The binder covered a mixed surface of strands and loops on a TfoX N-terminal domain-containing protein from Paracoccus. The strands offered methionines and aromatic rings interspersed with basic side chains, and a histidine-bearing loop lay alongside them. All structures and binding outcomes described here were computed by a predictive model, not measured.

Target sequence: MVRDPGLEQAIRDDLGDVPALSEKPMFGGLCFLSHGNMICAARQGGAMYRVGKPRYHDALALPGAAPMIHGGREKPGYVWLPDPQLSDDATRARLTGWALECVAALPPKE

Starting nanobody, numbered sequentially along the chain: QLQLQESGPGLVKPSETLSLTCTVSGGSISTRDSVWSWIRQPPGKGLEWIGHINYKGETEYNPSLENRVTISVDTSKNQFSLKLSSVTAADTAVYYCARTTEELVLMQAFDYRGQGTLVTVSS

In silico complex, binder last:
Amino acid sequence: MVRDPGLEQAIRDDLGDVPALSEKPMFGGLCFLSHGNMICAARQGGAMYRVGKPRYHDALALPGAAPMIHGGREKPGYVWLPDPQLSDDATRARLTGWALECVAALPPKE
Amino acid sequence: QLQLQESGPGLVKPSETLSLTCTVSGGSISTRDSVWSWIRQPPGKGLEWIGHINYKGETEYNPSLENRVTISVDTSKNQFSLKLSSVTAADTAVYYCARTTEELVLMQAFDYRGQGTLVTVSS
């Protein structure tokens, strides 16, 4: 199990006032949620942000941002940002804001 | 709550088929958005993803293994299984079954994992 405590803390600080914030440890990472909806998840090497389809191409335009690929298919609305670029507070703030917009429009999960 | 347990033979002869079953309790294998995975850890090496099957029955396999792997589900027994054919000593590993979600599979992260079972390939 490989986690990145420094990255996790930076993201936790970004999410200070998020309503109903919770964390879910995973084998391989840490997931951050608002009202049970995933905002982002971190692991060694980077983080994934749930920015949603409307902000997807804006997020991909950020330096170093990449689509999430699974089974040879792009997953629209999810963006990967590798560790070097996550050290830029402005980039993390942008992704966080878009992810919170996405999650705020969702019905709460339990 | 949700618990996963691997079962199957601990010793398999070369060229034969490794067969494991994962029994799921405390929840349904048909739960929406669930993704059921097999991973392994060869001695002294990192974890290797073998493949998975989602709640719709769709499978995906590690390209390095795909010609030898079948993953299937038995909803009536709340189980999913792994068959890995034509095994060699390189397939000796601790095998884990695991659960993730459609979102977290993108990260290759799991919210539940079994305790693991050692399978040794030996003459």

Most of the starting interface came from the binder's CDR3. Its E103 formed a salt bridge with target R50, its M107 lay in a pocket lined by target A41, A42, R43, M48 and W80, and its residues 109 to 111 ran along target K24, M26 and F27.

The first candidate, V to P at position 105, showed reduced predicted binding compared with the start. The valine had rested against target H70, whereas the proline variant could not be placed reliably. Proline restricts the backbone and removes an amide hydrogen, so it may have disturbed the shape of CDR3.

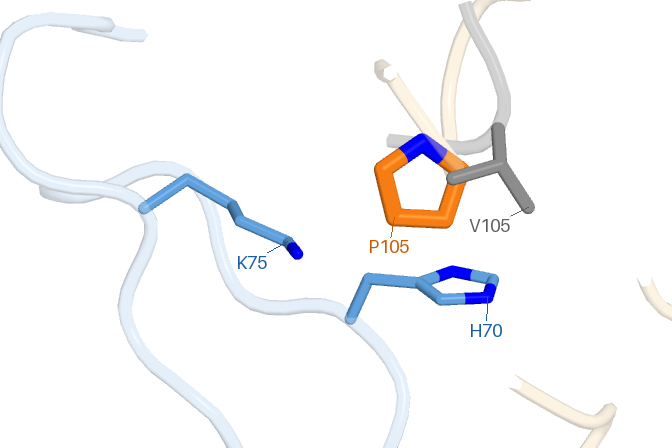
V to P at position 105, with the old side chain in gray, the new one in orange and target H70 and K75 in blue. In every panel, a dashed line is a polar contact in that particular model; the discussion ignores those that don't recur across predictions.

The candidate with D to G at position 111 looked like a worse binder than the start in the model. The aspartate had formed a salt bridge with target K24 and touched target M26. No dependable pose emerged with glycine, which plausibly cost both the charge pairing and some backbone rigidity.

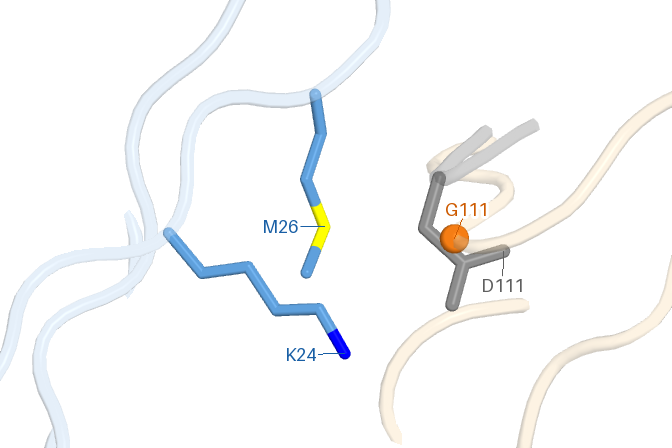
D to G at position 111, beside target K24 and M26.

The model indicated that L to S at position 104, together with F to L at position 110, weakened the interface. Binder L104 had contacted target M26 and C31, while binder F110 had lain against target F27 and shared a backbone hydrogen bond with it. The variant's placement was uncertain. Both mutations reduced hydrophobic surface, and either could have been responsible.

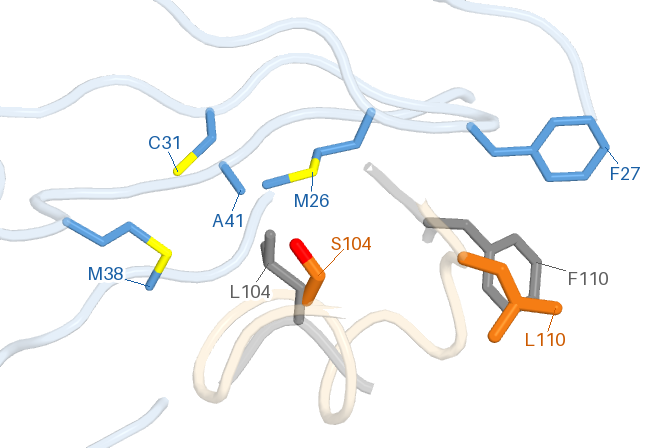
L to S at position 104 and F to L at position 110, with target M26, F27 and C31.

For L to I at position 106 with D to G at position 111, the predicted call was reduced binding. The leucine had nestled among target M48, M68, H70, K75 and Y78, and the aspartate had paired with target K24. The model did not settle on a new pose. Since the glycine had already been unfavorable alone, this said little about isoleucine, and the start remained the running best.

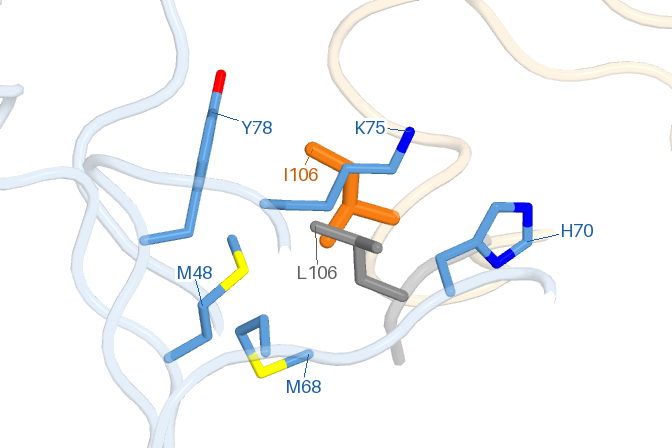
L to I at position 106, among target M48, M68, H70, K75 and Y78.

The candidate combining V to Q at position 105 with L to S at position 106 seemed, by prediction, to bind more strongly, and it became the running best. Glutamine kept the valine's contact with target H70 and added a hydrogen bond to it. Serine gave up the leucine's broad packing and only grazed target M68, I69 and H70. Elsewhere, binder E102 and E103 gained backbone hydrogen bonds to target K75, and binder L104 reached target M38. The more polar pair may have let CDR3 settle better against the target loop, though neither mutation was tested alone.

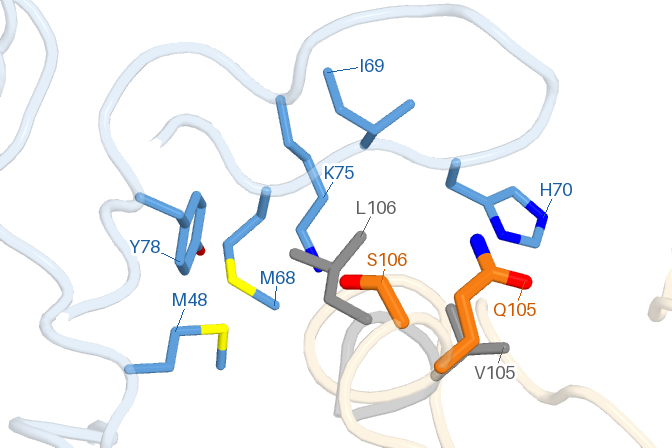
V to Q at position 105 and L to S at position 106, near target M68, I69, H70 and K75.

Built on that design, M to F at position 107 with F to Y at position 110 showed improved predicted binding, and both were carried forward. Binder F107 kept the methionine's pocket contacts and backbone hydrogen bond to target R43, while also reaching target A42 and A47. Binder Y110 preserved the packing and backbone bond with target F27 but lost a contact with target M1. Binder E103 also lost its bond to target K75, and binder D111 its packing against target K24, although that salt bridge survived. These mixed changes did not reveal which mutation helped.

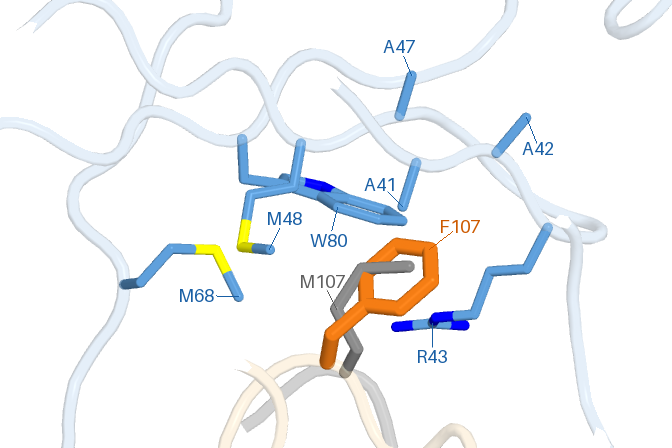
M to F at position 107, among target A41, A42, R43, A47, M48, M68 and W80.

With A to H at position 109 and D to W at position 111, the next candidate looked like a far worse binder than the running best in the model. Both original residues had touched target M26, and no trustworthy pose was found for their replacements. Two bulky rings may have crowded this stretch, and tryptophan could not replace the salt bridge to target K24.

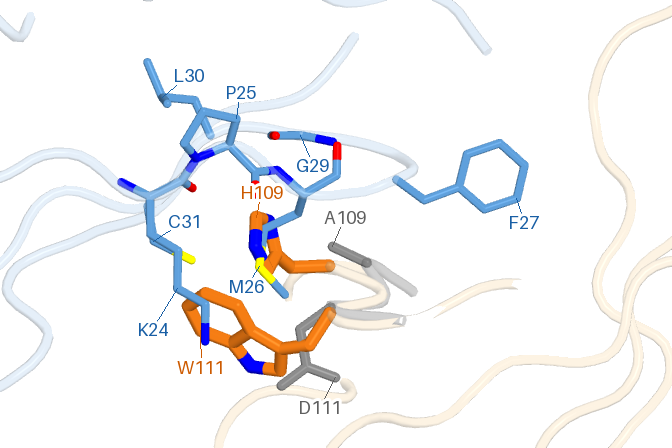
A to H at position 109 and D to W at position 111, overlaid on the earlier pose near target K24, M26 and F27.

According to the model, E to L at position 60 with A to I at position 109 strengthened the interface, making this the new running best. In CDR2, leucine traded the glutamate's hydrogen bond to target H70 for packing against target G71. Isoleucine kept the alanine's contact with target M26 and extended to target G28 and R43. Binder F107 also picked up target G46, while binder S106 lost target M68. Glycines leave backbone exposed for a nonpolar side chain to cover, which may explain a benefit from either mutation.

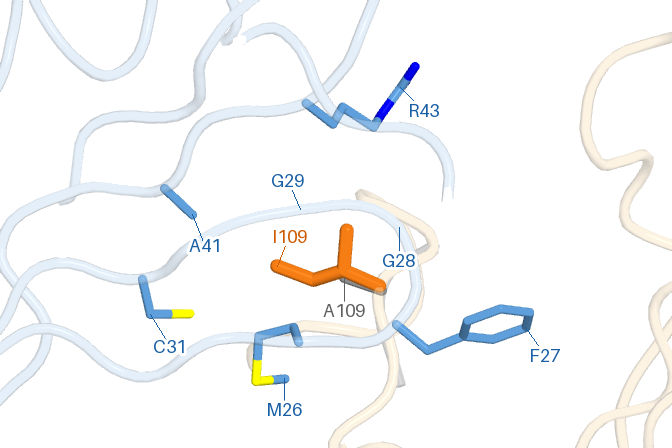
A to I at position 109, with target M26, G28 and R43.

The prediction for E to L at position 102 with F to T at position 107 was sharply reduced binding. Position 102 stayed peripheral, brushing target K75 before and target H70 and K75 afterward. Threonine retained the backbone hydrogen bond to target R43, but its packing shrank to target M48 alone. An underfilled pocket was the likelier cause, though the lost charge could also have mattered.

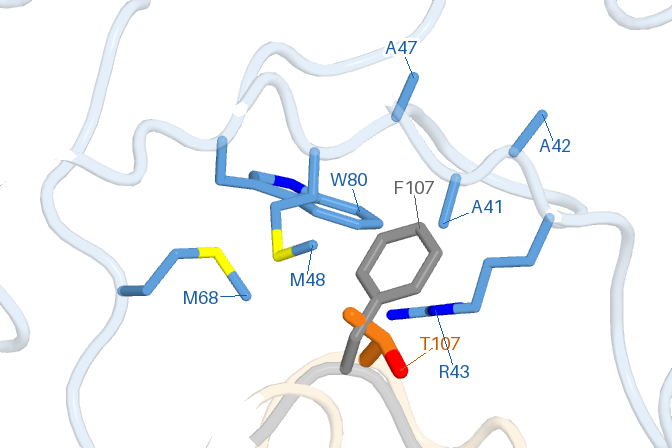
F to T at position 107, with target A41, R43, M48, M68 and W80.

The candidate with L to E at position 60 and Q to L at position 105 seemed in the model to bind far less strongly than the running best. Glutamate regained its hydrogen bond to target H70 at the expense of the contact with target G71. Binder L105 still leaned on target H70 but could not form the glutamine's hydrogen bond, and binder F107 lost target G46. A bond to the histidine from position 60 apparently did not make up for these losses.

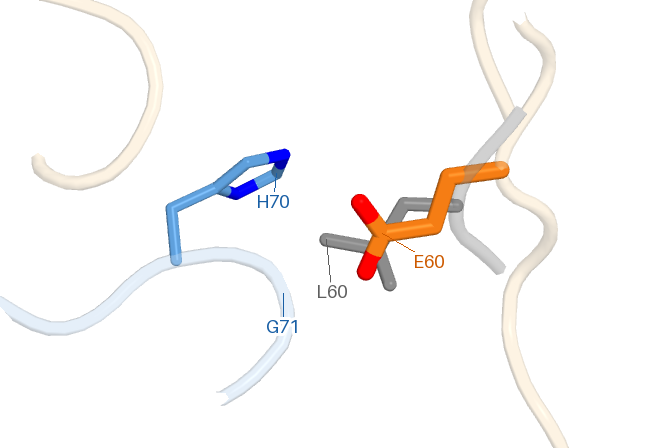
L to E at position 60, beside target H70 and G71.

The single mutation E to I at position 103 showed greatly reduced predicted binding. Glutamate had paired with target R50, hydrogen-bonded to target Y78 and packed against target M38 and Y78. With isoleucine the pose shifted, and the residue instead met target H70 through packing and a backbone hydrogen bond. Binder L104 moved from target C31 and M38 to target M48 and K75, and binder Q105 stopped packing against the histidine. This suggested that the glutamate held the whole loop in register.

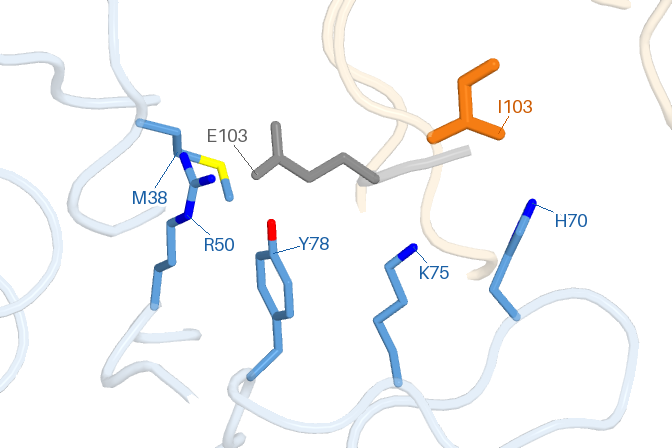
E to I at position 103, with target M38, R50, H70 and Y78.

Combining L to I at position 60 with E to M at position 102 gave what looked like neither a better nor a worse predicted binder, so the running best stood. Isoleucine kept the contact with target G71 and added target H70. Methionine made a backbone hydrogen bond to target K75, which the glutamate had only skimmed. Such a bond needs no particular side chain, consistent with some freedom at position 102.

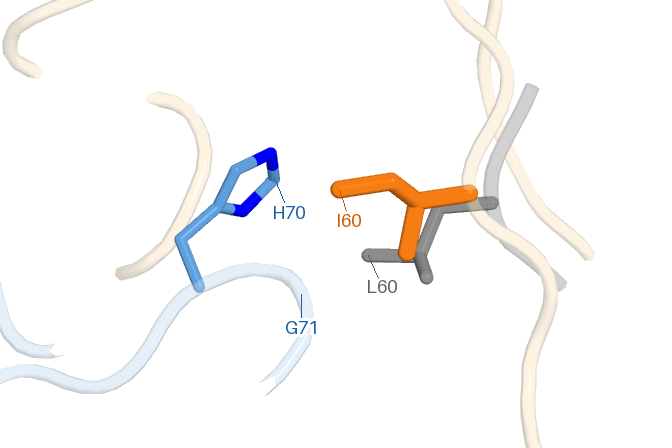
L to I at position 60, beside target H70 and G71.

The model judged that H to Q at position 52 with I to L at position 109 weakened the interface. Glutamine turned a marginal contact with target H70 into a hydrogen bond. Leucine kept target M26 and G28 but exchanged target R43 for G29, and among other rearrangements binder F107 lost its packing against target A42 and R43. The different branching at position 109 may have unsettled the neighboring pocket, but its effect was not isolated.

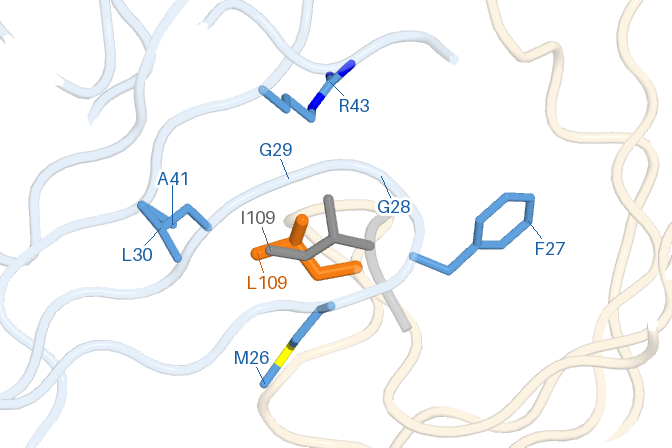
I to L at position 109, near target M26, G28, G29 and R43.

For E to D at position 103 with I to L at position 109, the predicted call was a large loss of binding. The variant had no reliable pose to compare with the glutamate's bonds to target R50 and Y78 or the isoleucine's packing against target M26, G28 and R43. Aspartate keeps the charge but is one methylene shorter, so it may have lacked the reach. The leucine could have contributed too.

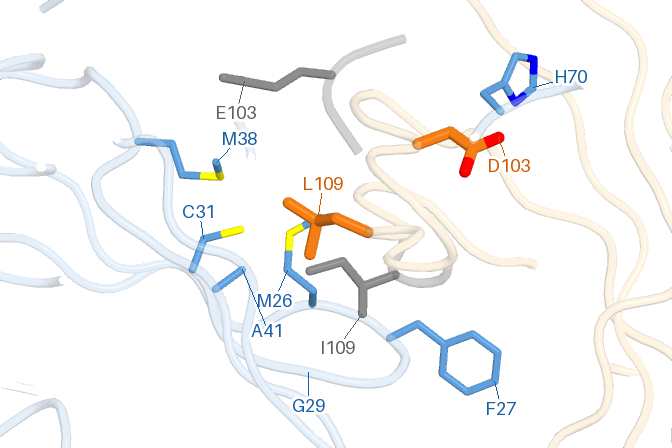
E to D at position 103 and I to L at position 109, overlaid on the earlier pose with target M26, F27, M38 and H70.

The candidate with F to M at position 107 alone seemed, as modelled, to bind more strongly, and it became the running best. The restored methionine gave up target G46 and A47 but kept the rest of the pocket and the backbone bond to target R43. Binder S106 gained a hydrogen bond to the backbone of target I69, and binder Y110 reached target M1, while binder I39, L47 and Y96 lost contact with target F27. A flexible side chain may have fitted the pocket with less strain. This also hinted that the earlier paired gain owed more to Y110 than to F107, although the background had since changed.

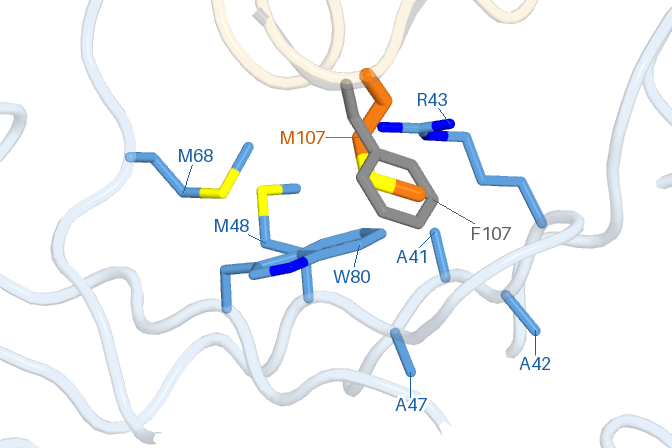
F to M at position 107, among target A41, A42, R43, M48, M68 and W80.

E to R at position 103 with Y to F at position 110 showed much weaker predicted binding. The glutamate had bridged to target R50 and the tyrosine had met target M1 and F27, but the variant could not be positioned with confidence. Since phenylalanine had been accommodated in earlier designs, repulsion between the new arginine and target R50 was the more plausible cause.

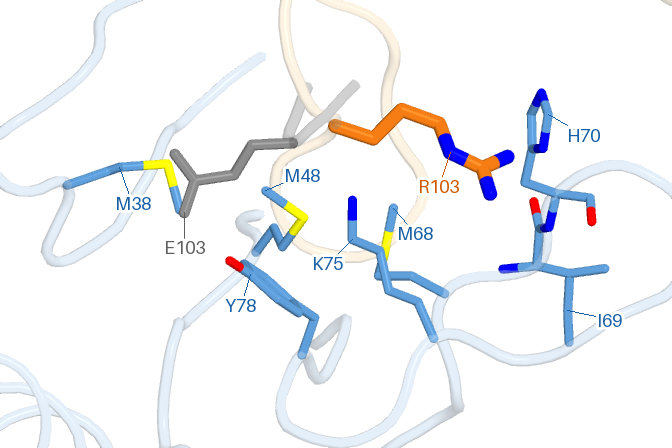
E to R at position 103, overlaid on the earlier pose with target M38, H70, K75 and Y78.

The candidate with L to K at position 60 and E to D at position 102 looked like a worse binder than the running best in the model. The leucine had by then touched both target H70 and G71, whereas lysine touched only G71. Aspartate preserved the backbone hydrogen bond to target K75. Reduced packing or the added positive charge at position 60 may have mattered, but the small contact change did not settle the cause.

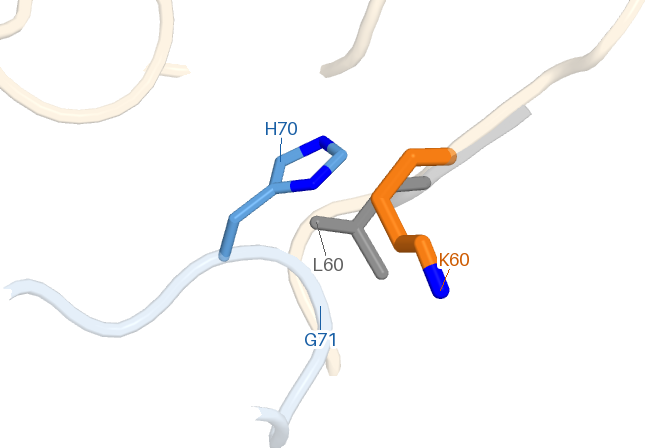
L to K at position 60, beside target H70 and G71.

The best design overall was the one that restored M107. It differed from the start by E to L at position 60, V to Q at position 105, L to S at position 106, A to I at position 109 and F to Y at position 110. It was predicted to bind far better than the start, with a confidently modelled interface.

Final sequence: QLQLQESGPGLVKPSETLSLTCTVSGGSISTRDSVWSWIRQPPGKGLEWIGHINYKGETLYNPSLENRVTISVDTSKNQFSLKLSSVTAADTAVYYCARTTEELQSMQIYDYRGQGTLVTVSS

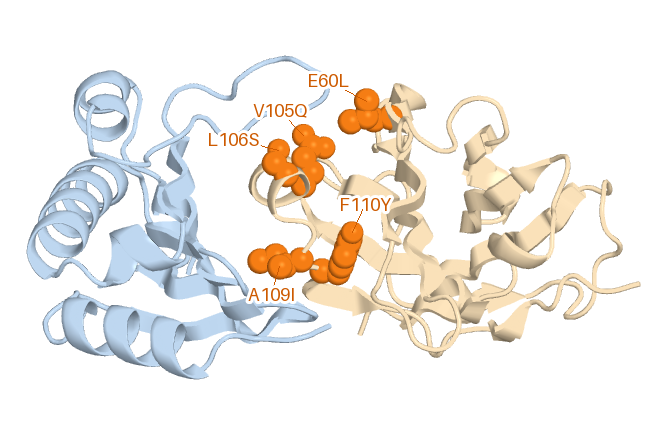
The final complex, with the target in pale blue, the binder in pale orange and the side chains that differ from the start as orange spheres.

The predictions favored a CDR3 anchored by two acids: E103 reaching target R50 and Y78, and D111 pairing with target K24. Between them, they favored a large hydrophobic residue at position 107 in the pocket around target M48 and W80, with methionine preferred to phenylalanine. Single mutations supported each of these choices.

On the less direct evidence of paired mutations, they favored leucine at position 104, isoleucine at 109 over target M26 and G28, and an aromatic residue at 110 with its backbone bonded to target F27. The loop around target H70 was best matched by binder Q105 and S106 as hydrogen-bonding partners, with leucine or isoleucine at position 60. The predictions argued against removing either anchoring acid or putting proline at 105 and, more tentatively, against a shorter acid at 103, a small side chain at 107, bulky rings at 109 and 111, or a charge at 60.